# Side-chain changes in a minibinder against an Actinomyces YbjN domain

The target is a YbjN domain-containing protein from Actinomyces, possibly a single domain of it.

Target sequence: MITGPMGYGVRRHEEEDHACLLGTWDGFPFVIEEPEEHPGWLLVSGDAEEPVSPGERDEVAASVNDWNREKYYPTVCLVETPVGTVVRATYLVDLTSGVTSEQLRLHLDTALSACTQALSHVGPLLPEL

Starting binder sequence: MSPEERRWERYVRIHKRHVKAARRLKRKGRITPEEYARLKQFKTDFLRFAAAGNLDSAHGVLKAQKAALDKVYAQ

Nothing here is measured in an experiment: the structures and the effects on binding are all computational predictions.

## Helix 2 and the target's strands

Round 1. In the starting design, the first reference, binder Gln41 grazes target Val79 and Arg88. Binder Arg48 lies against target Val31, Asp47 and the like-charged Arg88, and hydrogen-bonds to Ser45. What does Gln41Glu/Arg48Gln do?

Prediction: Computed affinity falls, and the variant cannot be placed reliably on the target. A shorter, polar side chain at 48 may cover this patch poorly, but the effects of the two changes cannot be separated.

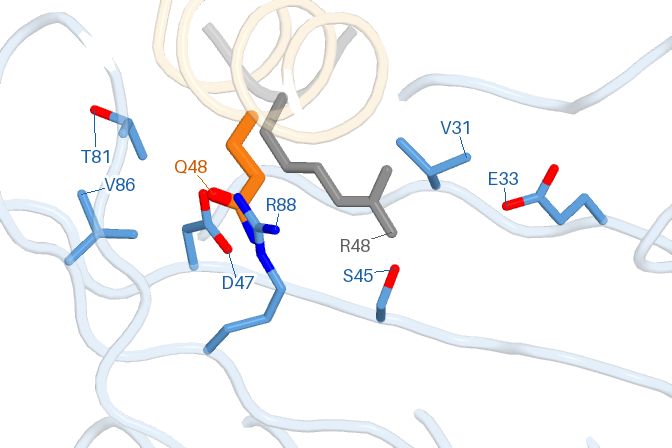
Arg48Gln, overlaid on the reference pose, with the old side chain gray, the new one orange and target residues, including Val31, Ser45, Asp47 and Arg88, blue. Each close-up shows one of several predicted models, with close polar atoms joined by dashes; the text counts only contacts that most of the models share.

Round 2. Binder Ala51 lightly contacts target Leu22, Gly23, Thr24, Pro29 and Phe30, while binder Ala52 rests on Pro29. How does Ala51Leu/Ala52Phe fare?

Prediction: Modelled affinity drops, with no dependable binding arrangement. One or both larger side chains may crowd the target. The starting design remains the reference.

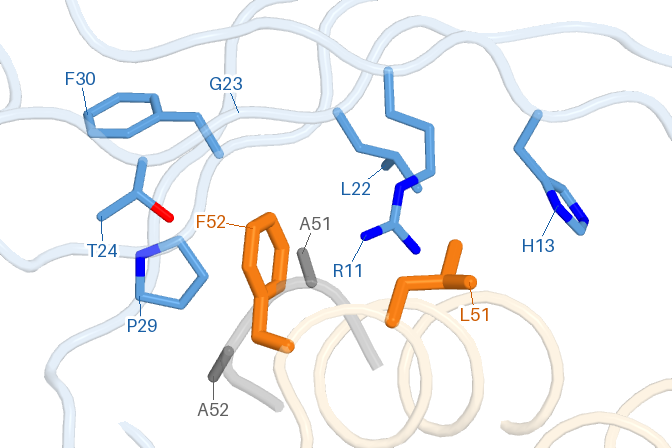
Ala51Leu/Ala52Phe near target Leu22, Gly23, Thr24, Pro29 and Phe30.

## Around target Glu14 and Glu15

Round 3. Lys16, in binder helix 1, hydrogen-bonds to the backbone of target Glu14. What follows from Lys16His?

Prediction: Expected affinity falls, and the binder's placement becomes uncertain. Histidine is shorter and less flexible than lysine, so it may not reach that backbone.

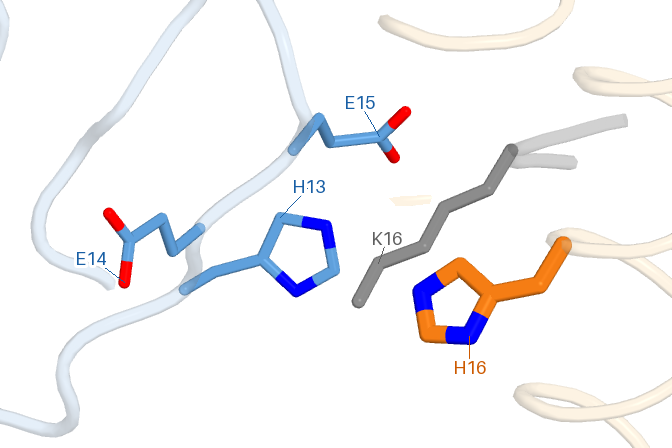
Lys16His beside target His13, Glu14 and Glu15.

Round 4. Lys43, in binder helix 2, lies against target Glu15 and forms a salt bridge with it. What is the effect of Lys43Arg?

Prediction: Computed affinity rises sharply, and this variant becomes the reference. Arg43 keeps the Glu15 interactions and adds a salt bridge to target Glu33, probably because its broad guanidinium group can span both carboxylates. Elsewhere, binder Lys16 now meets target His13, binder Lys20 meets target Glu16, and binder Arg23 hydrogen-bonds to the Glu15 backbone.

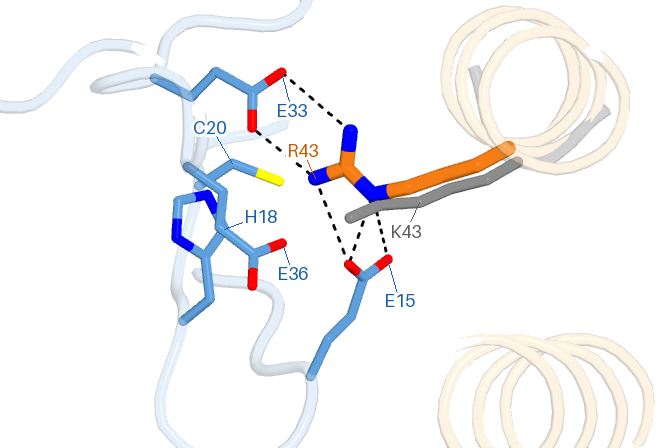
Lys43Arg among target Glu15, His18, Glu33 and Glu36.

## The binding faces of helices 1 and 2

Round 5. Binder Asp45 touches target Thr81 and forms a salt bridge with Arg88, while binder Leu47 sits against target His13 and Leu22. What happens with Asp45Ser/Leu47Ala?

Prediction: There is a large fall in modelled affinity, and no trustworthy complex emerges. Losing the charge pair, the nonpolar bulk or both could be responsible.

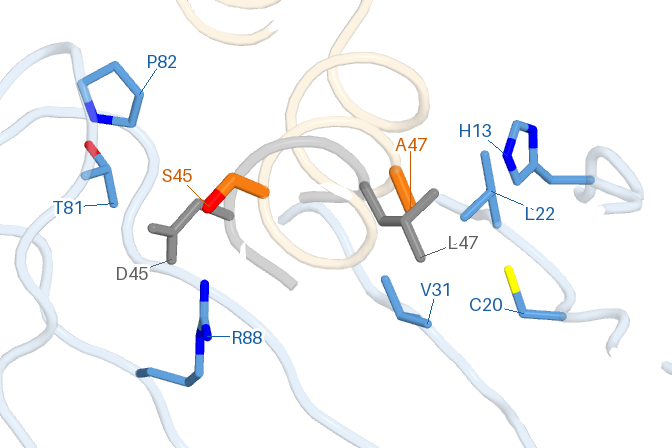
Asp45Ser/Leu47Ala with target His13, Leu22, Thr81 and Arg88.

Round 6. Binder His15 hydrogen-bonds to target Glu15. How does His15Asn compare with the reference?

Prediction: Expected affinity is about the same, and the change is not kept. Asn15 also bonds to Glu15, suggesting that an amide can stand in for the ring. Binder Lys40 gains a salt bridge to target Glu36 without evident benefit.

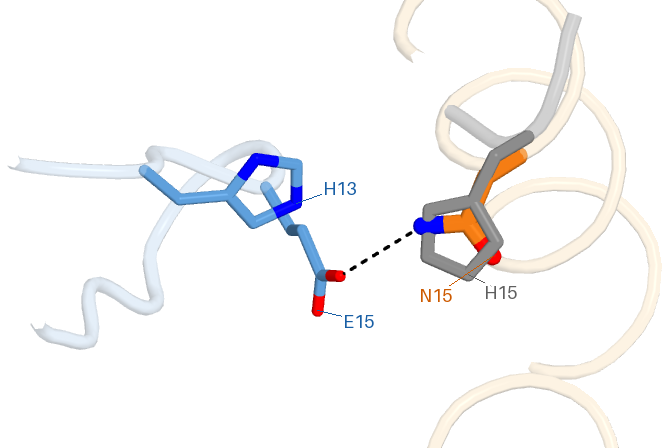
His15Asn next to target His13 and Glu15.

Round 7. Binder Phe49 covers target Thr81, Val83 and Val86, in and beside a loop. What does Phe49Asn do?

Prediction: Computed affinity falls steeply. Asn49 only brushes Val83, and a small polar group probably cannot replace a ring on this largely nonpolar patch. Binder Trp8, Lys16 and Val19 also lose their packing against the target. New salt bridges from binder Arg23 and Lys40 to target Asp17 and Glu36, respectively, do not compensate, nor does a hydrogen bond from the binder's Ala50 backbone to target Arg11.

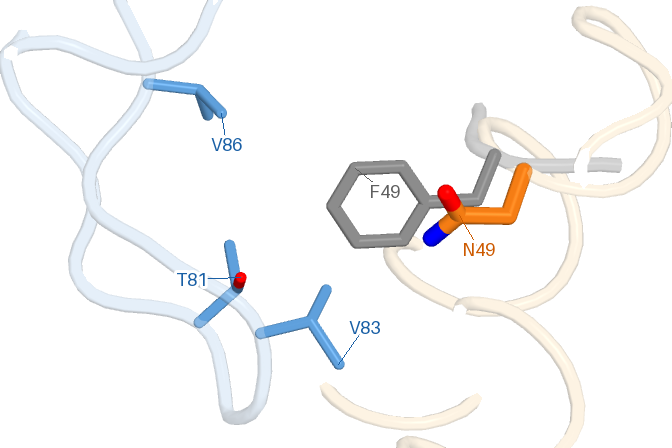
Phe49Asn facing target Thr81, Val83 and Val86.

Round 8. Binder Lys40 forms a salt bridge with Glu37 in a target loop. How does Lys40Met fare?

Prediction: Modelled affinity rises, and Met40 joins Arg43 in the reference. Methionine gives up the salt bridge and only skims target Glu36, while binder Val19 loses its packing against target Glu15. These contacts do not explain the gain.

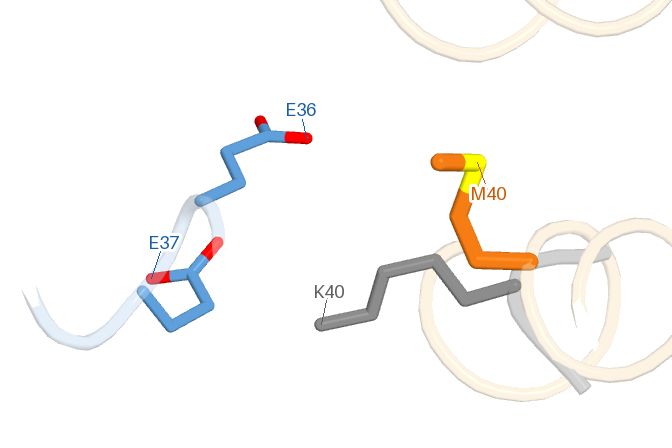
Lys40Met near target Glu36 and Glu37.

Round 9. Binder Val19 just reaches target Glu15. Binder Arg48 contacts target Val31 and Asp47, hydrogen-bonds to Ser45 and sits close to Arg88. What comes of Val19Met/Arg48Leu?

Prediction: The pair raises expected affinity, and both changes enter the reference. Met19 settles against Glu15, and Leu48 fits against target Pro29, Phe30, Val31, Ser45, Gly46, Asp47 and Arg88. Binder Arg23 loses its hydrogen bond to the Glu15 backbone. Broader packing and relief of repulsion from Arg88 are plausible reasons, though neither change can be credited alone.

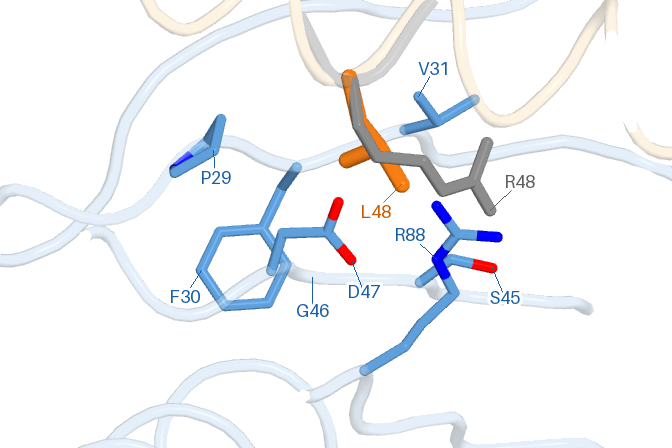
Arg48Leu amid target Pro29, Phe30, Val31, Ser45, Gly46, Asp47 and Arg88.

Round 10. Binder Lys20 leans on Glu16 in a target loop. What is the effect of Lys20Leu?

Prediction: Computed affinity holds about level, so the reference keeps lysine. Leu20 touches Glu16 too, which suggests that this contact does not depend on a positive charge.

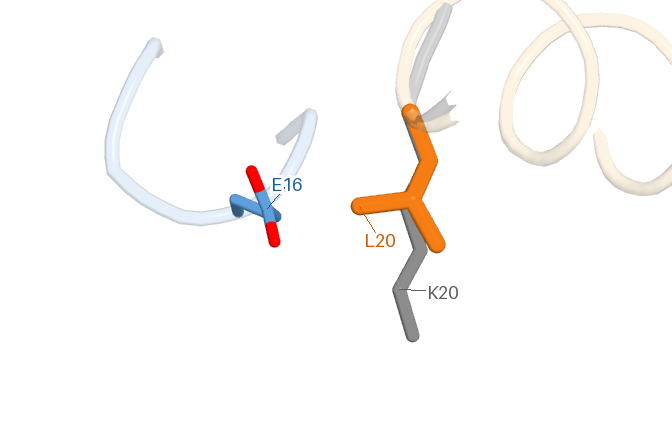
Lys20Leu beside target Glu16.

Round 11. Binder Asp45 contacts target Thr81 and pairs with Arg88, and binder Ala52 touches target Pro29. What happens with Asp45Ile/Ala52Thr?

Prediction: Modelled affinity drops a long way, leaving no reliable picture of the complex. As in round 5, the acid facing Arg88 is removed. That points toward Asp45, but both rounds include another change, and the branched threonine could also fit poorly.

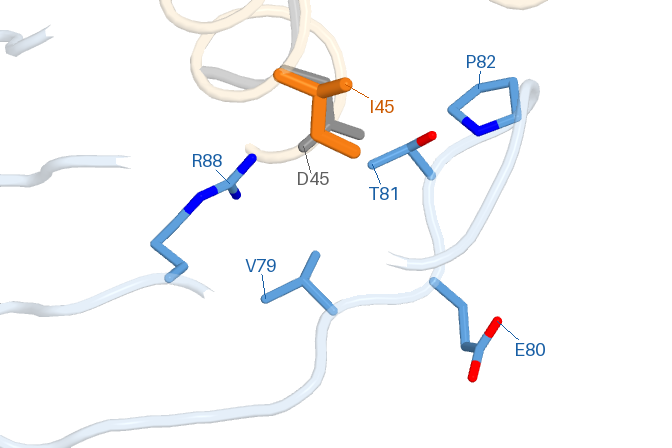
Asp45Ile, overlaid on the reference pose, near target Val79, Thr81, Pro82 and Arg88.

Round 12. Binder Arg43 rests on target Glu15 and forms salt bridges with it and Glu33. How does Arg43Gly compare?

Prediction: Expected affinity falls. Gly43 makes no lasting contact with the target, although binder His15 gains packing against Glu15. The lost salt bridges are the likely cause, and glycine may also loosen the helix.

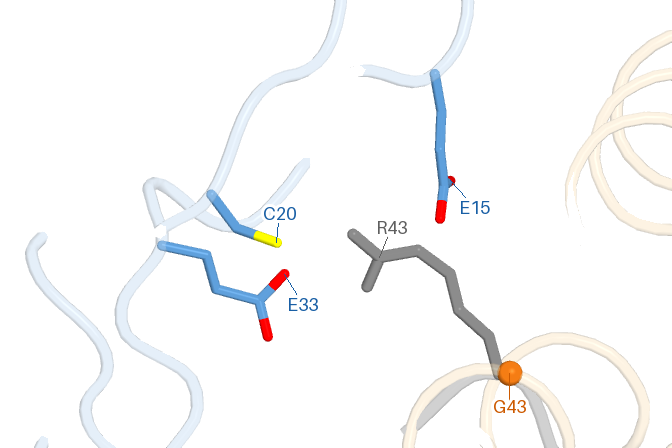
Arg43Gly with target Glu15, Cys20 and Glu33.

Round 13. Trp8, early in binder helix 1, lies against target Arg11. What does Trp8Arg do?

Prediction: Little changes in computed affinity, and Trp8 stays. Arg8 still lies against Arg11 despite their like charges. Flat guanidinium groups can stack, which may offset the repulsion.

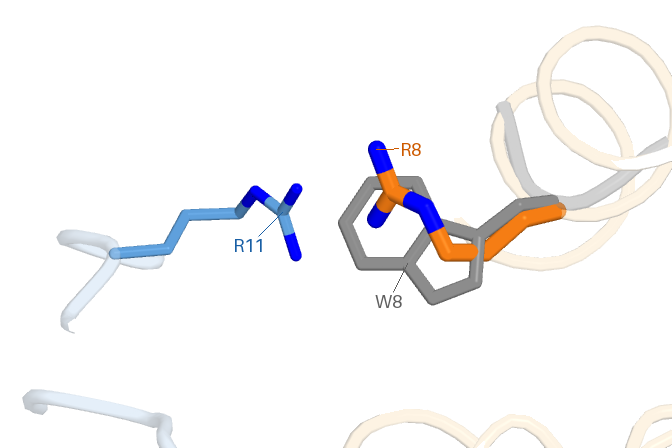
Trp8Arg next to target Arg11.

Round 14. Binder Tyr36 hydrogen-bonds to target Glu36, and binder Leu47 contacts target His13, Leu22 and Val31. What follows from Tyr36Leu/Leu47Ile?

Prediction: Modelled affinity is essentially unchanged, and neither change is carried forward. Leu36 has no stable target partner, while Ile47 keeps leucine's partners, as might be expected of a similar nonpolar side chain. Nearby contacts shift: binder Arg43 hydrogen-bonds to target His18, binder Arg23 moves its packing from His18 to Glu15, binder Thr44 meets target Arg88, and binder Leu48 leaves target Gly46. The gains and losses may balance.

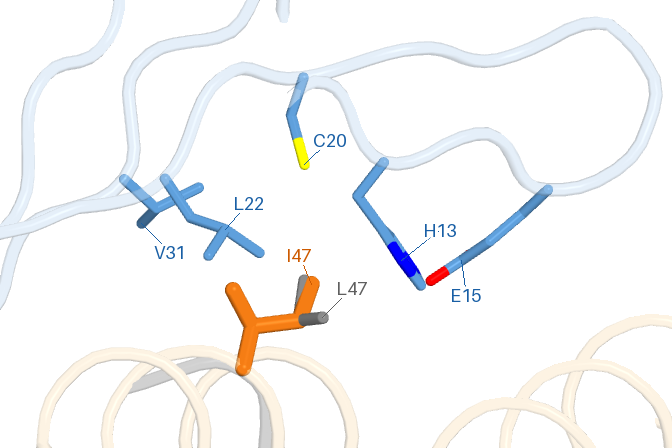
Leu47Ile against target His13, Leu22 and Val31.

## Target Pro29 and the loops around the site

Round 15. Binder Ala52 sits on target Pro29. How does Ala52Glu fare?

Prediction: Expected affinity stays close to that of the reference, which retains alanine. Glu52 still touches Pro29, although binder Ala51 no longer does. Position 52 apparently has room for a longer, flexible side chain, so rounds 2 and 11 do not establish that it must be small.

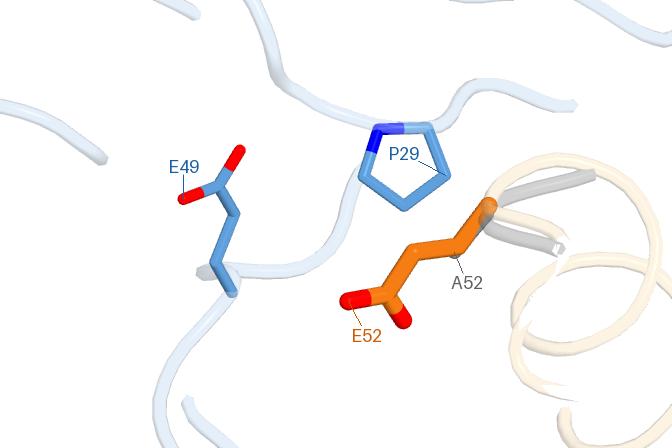
Ala52Glu near target Pro29 and Glu49.

Round 16. Gly60, in binder helix 3, makes glancing contact with target Pro82 and Val83. What is the effect of Gly60Val?

Prediction: Computed affinity hardly moves, and valine is not adopted. Val60 presses against both loop residues and binder Ser57 reaches Val83, but binder Phe49 loses target Val86. The added packing may simply replace what is lost.

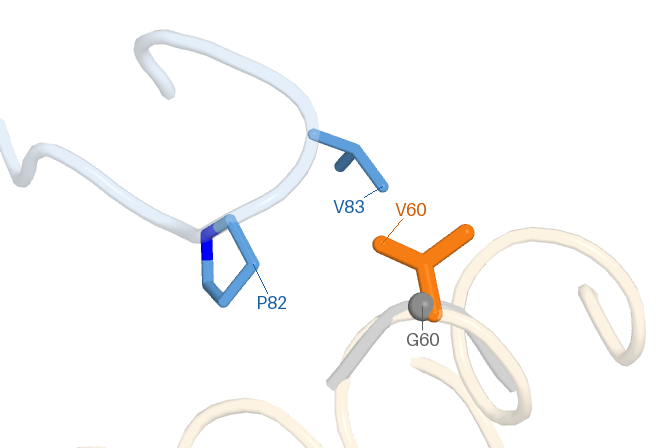
Gly60Val facing target Pro82 and Val83.

Round 17. Binder Arg27 only grazes target Glu16. What happens with Arg27Lys?

Prediction: No clear difference appears in modelled affinity, and the reference stands. Lys27 has no persistent target contact, suggesting that the original touch contributes little.

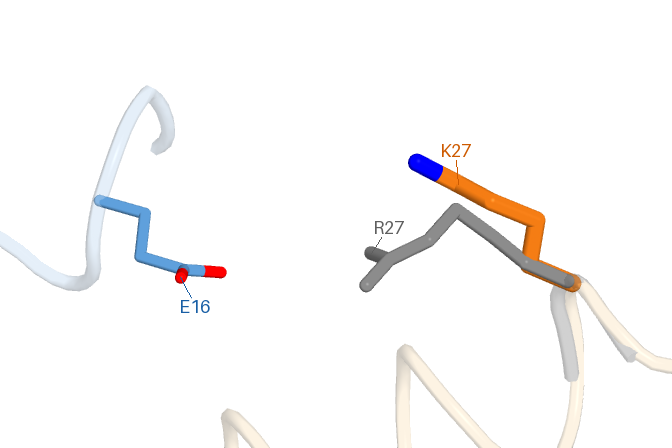
Arg27Lys with target Glu16.

Round 18. Binder Lys26 forms a salt bridge with target Glu37, while binder Arg43 pairs with target Glu15 and Glu33. What does Lys26Gly/Arg43Met do?

Prediction: Expected affinity falls. Gly26 loses touch with the target, and Met43 merely brushes Glu15, His18 and Glu33. Losing the arginine's salt bridges would fit round 12, but the change at 26 may contribute too.

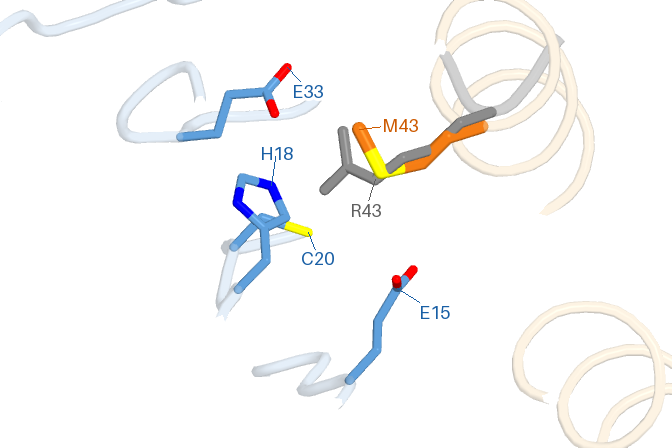
Arg43Met among target Glu15, His18, Cys20 and Glu33.

Round 19. Binder Phe49 lies across target Thr81, Val83 and Val86. How does Phe49Trp compare?

Prediction: Computed affinity remains about the same, and phenylalanine stays. Trp49 loses Thr81 but keeps both valines. Together with round 7, this suggests that covering the valines matters more than which aromatic ring does it.

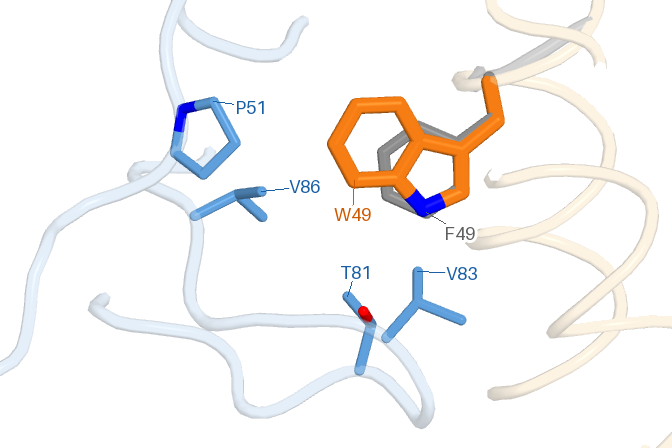
Phe49Trp near target Pro51, Thr81, Val83 and Val86.

## The whole interface

The best design overall is the reference from round 9, which carries Val19Met/Lys40Met/Lys43Arg/Arg48Leu. Its predicted affinity is far above that of the starting design, and its interface is modelled with confidence.

Final binder sequence: MSPEERRWERYVRIHKRHMKAARRLKRKGRITPEEYARLMQFRTDFLLFAAAGNLDSAHGVLKAQKAALDKVYAQ

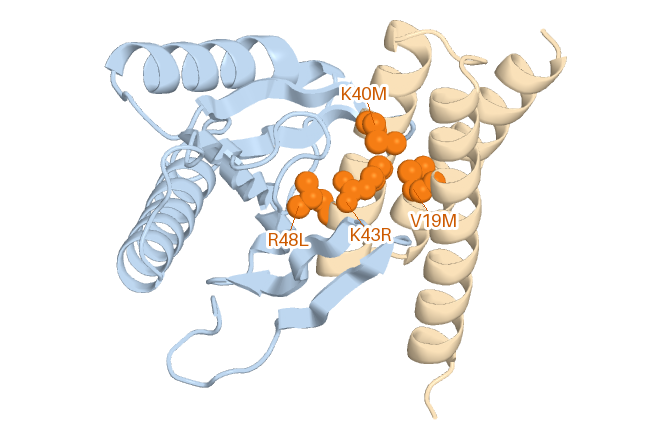
The final complex, with the target pale blue, the binder pale orange and the side chains that differ from the start as orange spheres.

The predictions favor a binder whose helix 2 combines specific charge pairs with nonpolar packing. The clearest preferences are arginine at 43, bridging target Glu15 and Glu33, and an aromatic ring at 49, over target Val83 and Val86. Methionine is favored over lysine at 40 for reasons the contacts leave open. In helix 1, lysine at 16 reaches the target's Glu14 backbone and is preferred to histidine.

Paired changes give less direct support to aspartate at 45 opposite target Arg88, leucine or isoleucine at 47 against target His13 and Leu22, and leucine at 48 together with methionine at 19. Binder positions 8, 15, 20, 27, 36, 52 and 60 each accept an alternative with no clear gain in predicted affinity, even where packing is added.

The predictions argue against removing the positive charge at 43 or placing a small polar residue at 49. More tentatively, they discourage dropping the acid at 45, enlarging 51 and 52 together, and combining glutamate at 41 with glutamine at 48.